# Refining a nanobody against a penicillin-binding protein domain

The target was a bacterial protein containing a penicillin-binding protein transpeptidase domain.

Target sequence: MNLNKMVRTSADNFWLEGDIRISAKEQIDFLKKVYNEEYNFKEDYYKILKDLMVEEKNSEYTLSGKTGWAQRINPQIGWHVGYVETAKDTWFFACNLDIRQNSDAEYRKEIVLMYLKELNIIE

Starting nanobody binder, numbered sequentially: EVKLVESGGGLVQPGGSLRLSCAASGSFILFFKMGWYRQTPGKQRDLVADIVSEDNIRYGDSVKGRFTISRDNTKNTVYLQMNSLKPEDTAVYYCYGFGLGFNSYWGQGTQVTVSS

Here is the predicted structure of the unmutated complex.
């Protein structure tokens, strides 16, 4: 199985509330281990977890993930972290965009699909 | 709704031990990182410890060697074993969980008091 990654961010490292540091790479590494069931979760727990993450499914791909919105910085940053499964590959992603008005947050999911099309991963 | 619930705080003599627990309740959520911060009145929260996995643990300098963080992924629970407690460890201890998409969650805090 091919496990590829896509990181599209204006900031790779990110501080929240003082000393909290999180990187897009850390979230992708965690997701890869969950996908491969490398933690000591029970088998049913992995199924529940993966099912809860599904955002969109069609005949071409399954998109799974979680969106976020860092509102306490300027500019605000929208995040979409997850993976997409096609018949050929699985791609892990951590993507962000600046949020300058509330309607920009809707593009957190659309920006991932745009990048996947640019990379010829989906049609 | 996800809630983080701390337990195990209390009053203890210098040199004693306490074990803190923090569990998520309510809706299921995946935390890639869980941990503990502490706060004394009038100060910002300071890192005590956080954990992604056994290979990715951080400790604050003042607790290294005395405190041990661990995580039970089957229960979505984080623990803090606090040994050799000192009066300067007196604080409110806050559990936190950090979810996918850069979403953070905090508990309400549990008081730890180290005094003769």

Every structure and binding effect described here was computed rather than measured.

## 1. G99L and L100P

We began with two replacements in the binder's CDR3 loop. Gly99 grazed the target's Gln27, while Leu100 rested against its Leu31, Met53 and Lys66.

This candidate ranked far lower, so the starting design remained our template. It could not be placed reliably on the target. Proline may have distorted the loop, but the two effects could not be separated.

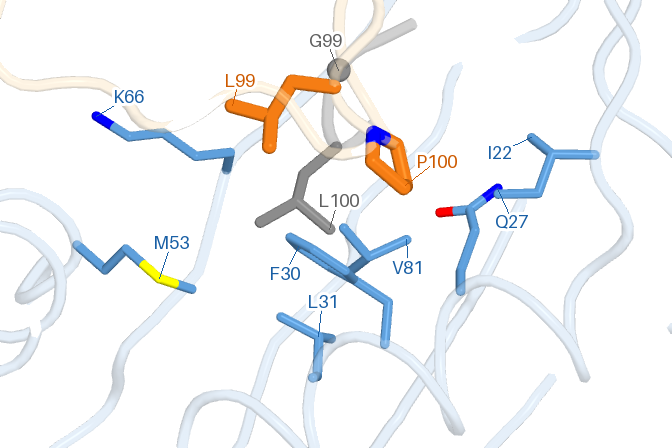
G99L and L100P near the target's Gln27, Leu31, Met53 and Lys66, with old side chains gray, new ones orange and target residues blue. Throughout, dashed lines are the polar contacts of just the one model drawn; the text follows the consensus of the predictions, so the two can differ.

## 2. F98V

Next door in CDR3, Phe98 lay against the target's Leu16 and Ile22.

The ranking hardly moved, and we kept phenylalanine. The smaller valine reached only Ile22, but new contacts elsewhere, including a hydrogen bond from the binder's Gly99 backbone to the target's Gln27, may have compensated.

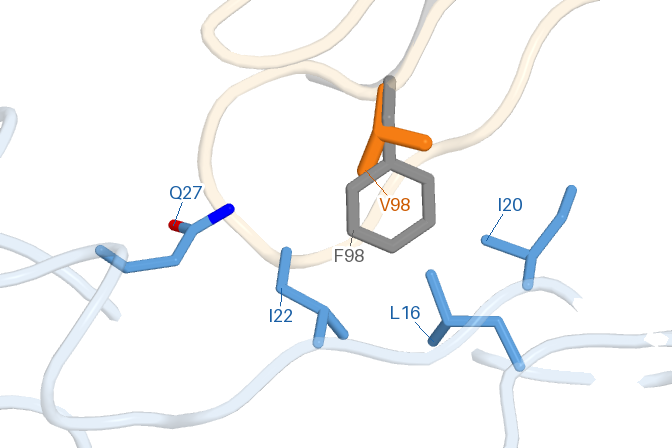
F98V beside the target's Leu16, Ile20, Ile22 and Gln27.

## 3. F31Y

In CDR1, the binder's Phe31 only brushed the target's Phe30.

The replacement was expected neither to help nor to hurt, and was dropped. Tyrosine made the same glancing contact, so its hydroxyl probably had little to engage.

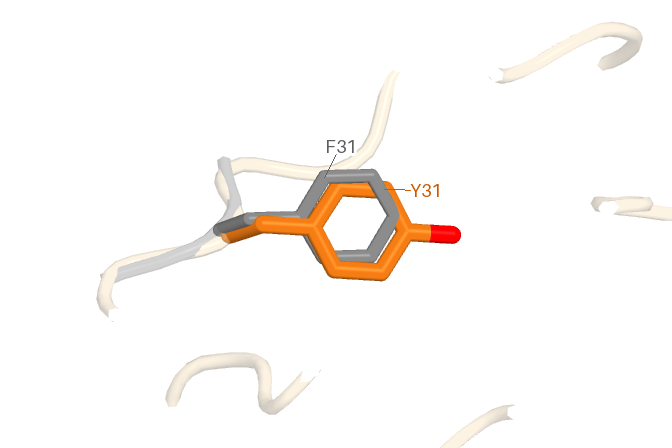
F31Y, with no target residue near enough to be drawn.

## 4. G99N

Back in CDR3, Gly99 offered only its faint contact with the target's Gln27.

Asparagine ranked about level, leaving the template unchanged. It found no lasting partner, which suggested that polarity alone added little here.

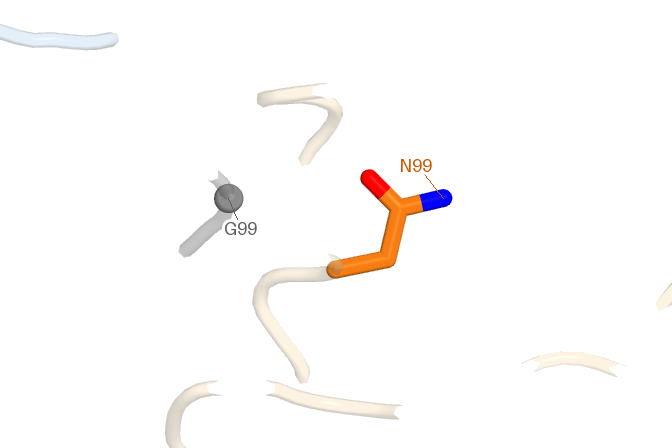
G99N, with no target residue within drawing distance.

## 5. F32M

The binder's Phe32, in CDR1, nestled among the target's Ile22, Gln27 and Phe30.

This candidate ranked much like the template and was set aside. Methionine preserved all three contacts, perhaps because its long, flexible side chain could fill in for the ring.

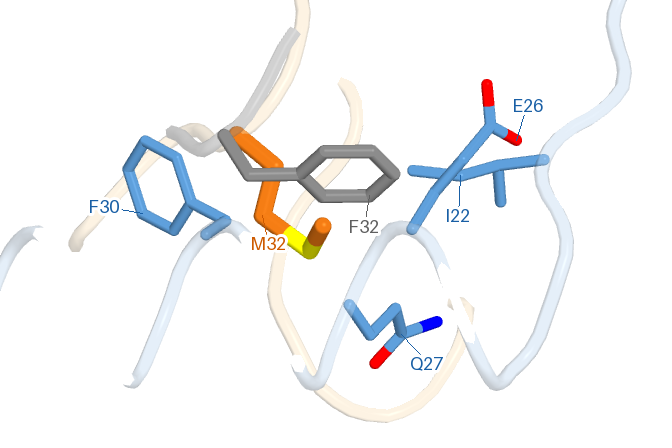
F32M among the target's Ile22, Glu26, Gln27 and Phe30.

## 6. G99E

Here an acidic side chain took the place of Gly99, which skimmed the target's Gln27.

The replacement was expected to help, and this candidate became the template. Glu99 leaned against the target's Lys66 and formed a salt bridge with it. Since asparagine had brought no gain, negative charge and extra reach probably made the difference.

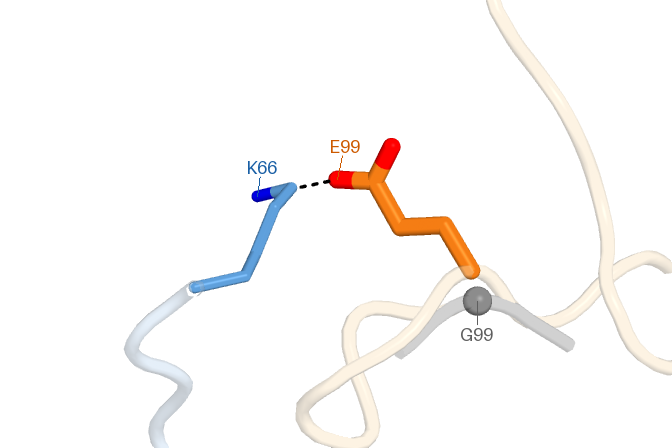
G99E beside the target's Lys66.

## 7. L30Q

The binder's Leu30, in CDR1, sat against the target's Phe41 and Leu49.

With glutamine, the design ranked far lower and was discarded. No dependable binding pose emerged. A polar amide was probably a poor match for this oily patch, where it would give up water without finding hydrogen-bond partners.

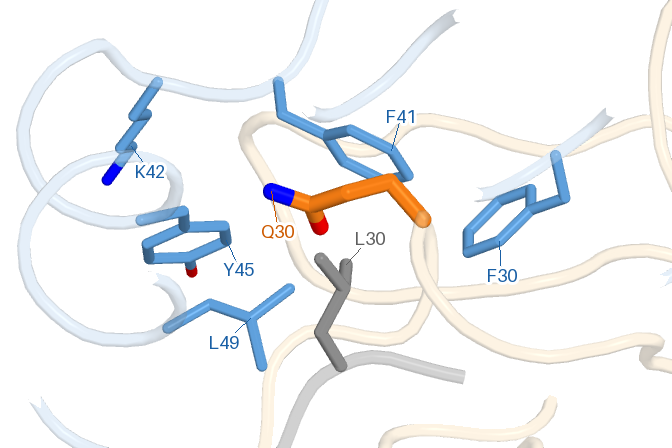
L30Q, overlaid on the earlier design's pose, near the target's Phe30, Phe41, Tyr45 and Leu49.

## 8. V52I and F102M

Val52, in CDR2, touched the target's Phe30. Phe102, in CDR3, contacted its Phe14, Ile22, Gln27 and Trp79.

Together the replacements ranked higher, and both entered the template. Ile52 kept the target's Phe30 and also reached its Glu26, while Met102 traded the Phe14 contact for one with Leu16. A closer hydrophobic fit was plausible, though neither replacement could be credited alone.

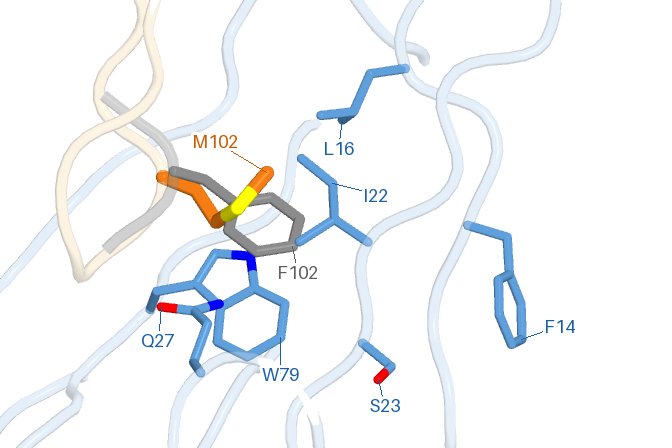
F102M among the target's Phe14, Leu16, Ile22, Gln27 and Trp79.

## 9. F32L

In this template, the binder's Phe32 met the target's Ile22, Glu26, Gln27 and Phe30.

Leucine was expected to hurt, so phenylalanine stayed. Leu32 no longer reached Glu26, and the binder's Leu30, Lys33 and Ile52 each lost a contact. Shorter than phenylalanine or methionine, and branched, leucine may have filled this space less well.

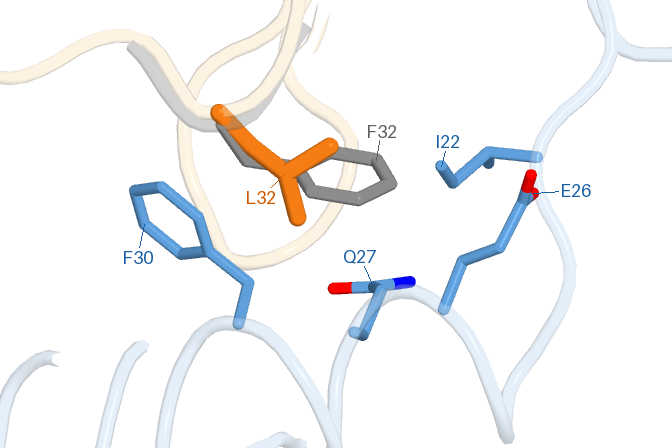
F32L beside the target's Ile22, Glu26, Gln27 and Phe30.

## 10. S104D

Toward the end of CDR3, Ser104 made only slight contact with the target's Arg72.

Aspartate ranked higher and was carried forward. Asp104 settled against Arg72 and formed a salt bridge. As at position 99, the likely gain came from giving a basic target residue an acidic partner.

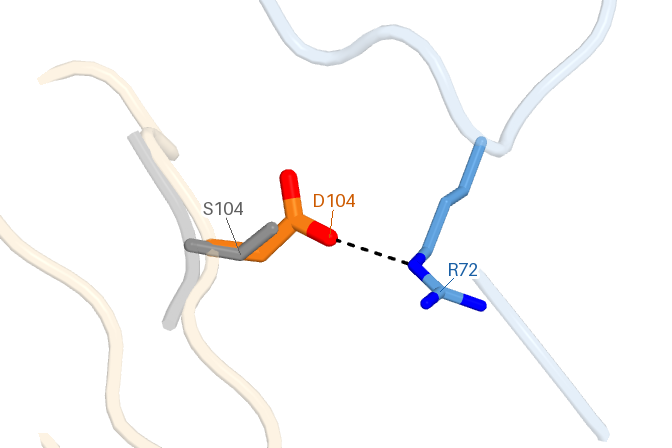
S104D next to the target's Arg72.

## 11. I52K

The binder's Ile52 lay across the target's Glu26 and Phe30.

A large drop in ranking followed, and we retained isoleucine. Lys52 formed a salt bridge with Glu26 but gave up Phe30, and the binder's Lys33 lost its own bridge to Glu26. The new lysine apparently displaced an existing charge pair while sacrificing a hydrophobic contact.

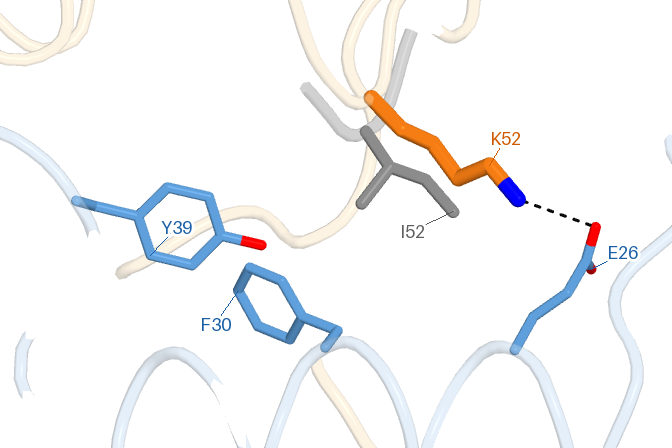
I52K near the target's Glu26, Phe30 and Tyr39.

## 12. N103H

Asn103, in CDR3, hydrogen-bonded to the backbone of the target's Thr67 and Trp69 and rested on its Gly68.

This candidate ranked lower than the template, which stood. Histidine held no stable contact with the target. Its bulkier ring probably could not reproduce the amide's hydrogen-bond geometry along that strand.

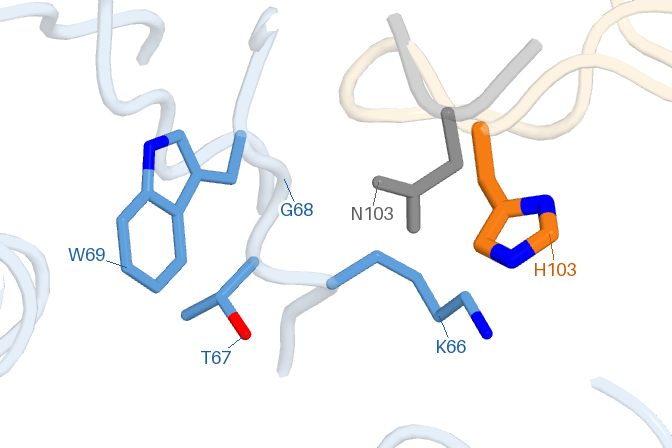
N103H alongside the target's Lys66, Thr67, Gly68 and Trp69.

## 13. F32L

This replacement returned in the template carrying Asp104, where Phe32 still touched the target's Ile22, Glu26, Gln27 and Phe30.

It was now expected to hurt badly and was rejected. Leucine again missed Glu26, and salt bridges from the binder's Lys33 and Arg45 to the target's Glu26 and Glu17, respectively, disappeared. A poorer fit may have shifted the whole binder.

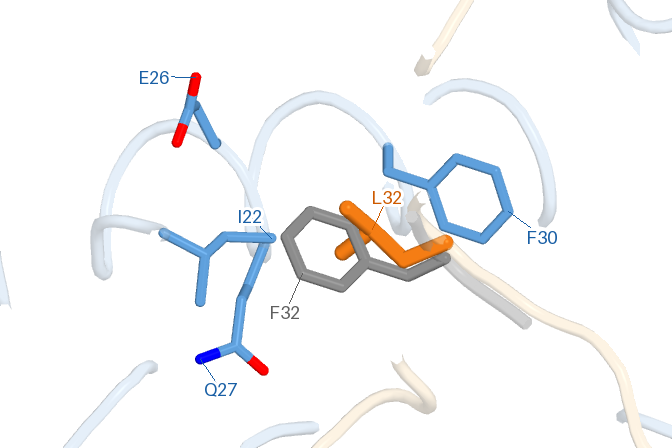
F32L amid the target's Ile22, Glu26, Gln27 and Phe30.

## 14. K33L and F98Q

Lys33, in CDR1, bridged to the target's Glu26, touched its Ile22 and hydrogen-bonded to its Arg21 backbone, despite sitting near that residue's positive charge. Phe98 covered the target's Leu16, Ile20 and Ile22.

The pair ranked far lower, and neither was kept. Both new side chains lacked consistent target contacts. Removing a charged anchor and making a hydrophobic contact polar could each have been costly, but their shares remained unknown.

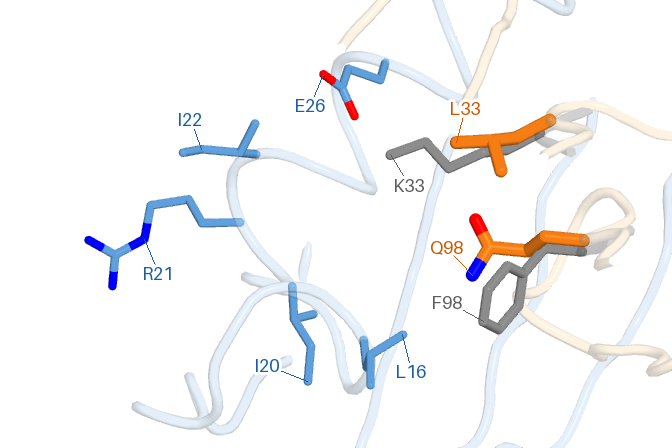
K33L and F98Q near the target's Leu16, Ile20, Arg21, Ile22 and Glu26.

## 15. L30F

By now, the binder's Leu30 contacted the target's Phe30, Phe41 and Leu49.

Phenylalanine was expected to hurt considerably, so leucine stayed. The ring added contacts with the target's Val34 and Tyr45, yet the binder's Phe28 lost the target's Leu49, and its Asn103 lost the hydrogen bond to Thr67. The extra bulk may have nudged the binder out of position.

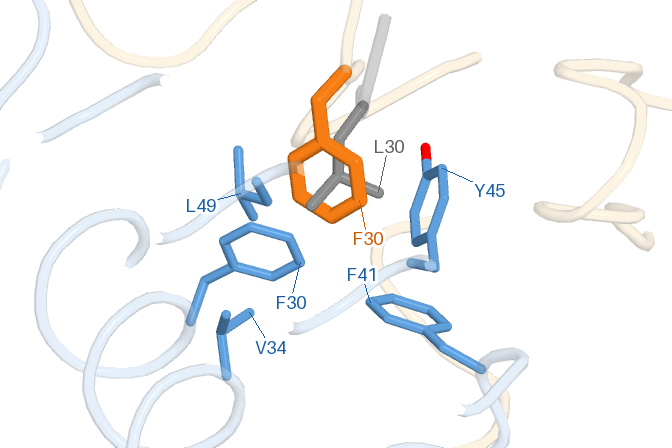
L30F among the target's Phe30, Val34, Phe41, Tyr45 and Leu49.

## 16. F32L and N103D

The binder's Phe32 sat among the target's Ile22, Glu26, Gln27 and Phe30, while its Asn103 bonded to the target backbone at Thr67 and Trp69.

This candidate ranked far lower, and the template was retained. Leu32 lost the target's Glu26, and Asp103 exchanged the backbone bonds for a salt bridge with the target's Lys66. Because F32L alone had already caused a large drop, aspartate's own effect was unclear.

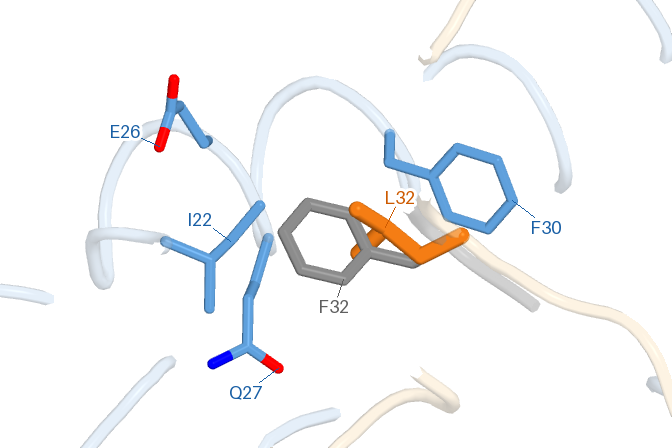
F32L near the target's Ile22, Glu26, Gln27 and Phe30.

## What this target wants from a binder

The best design carried V52I, G99E, F102M and S104D. It ranked far higher than the start, although its predicted interface was only moderately confident.

Final sequence: EVKLVESGGGLVQPGGSLRLSCAASGSFILFFKMGWYRQTPGKQRDLVADIISEDNIRYGDSVKGRFTISRDNTKNTVYLQMNSLKPEDTAVYYCYGFELGMNDYWGQGTQVTVSS

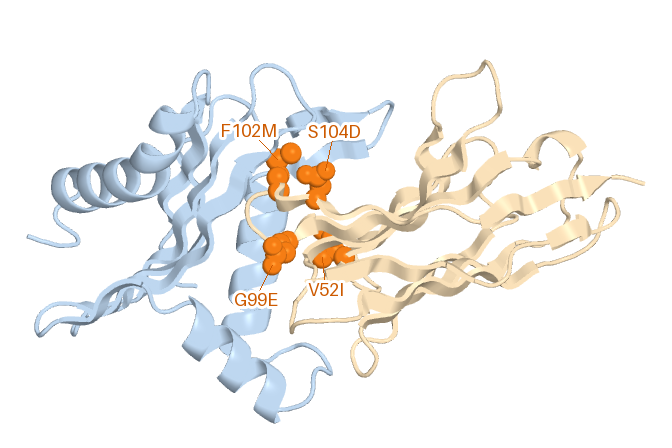
The final complex, with the target pale blue, the binder pale orange and side chains that differ from the start as orange spheres.

The predictions favored a hydrophobic core of well-fitted side chains. On the binder, that meant leucine at 30 against the target's Phe30, Phe41 and Leu49, phenylalanine at 32, and nonpolar residues at 52, 98 and 102. Valine at 98 and methionine at 32 were tolerated early on. The binder's Phe28 and Leu100 added packing, though neither was tested alone.

Around that core, the predictions favored acidic residues at binder positions 99 and 104, facing the target's Lys66 and Arg72. They also supported keeping the binder's Asn103 against the target backbone and, less directly, its Lys33 opposite the target's Glu26.

The replacements to avoid, by these predictions, were a polar or larger residue at 30, leucine at 32, lysine at 52 and histidine at 103. New contacts tended to be favored when the existing anchors survived alongside them.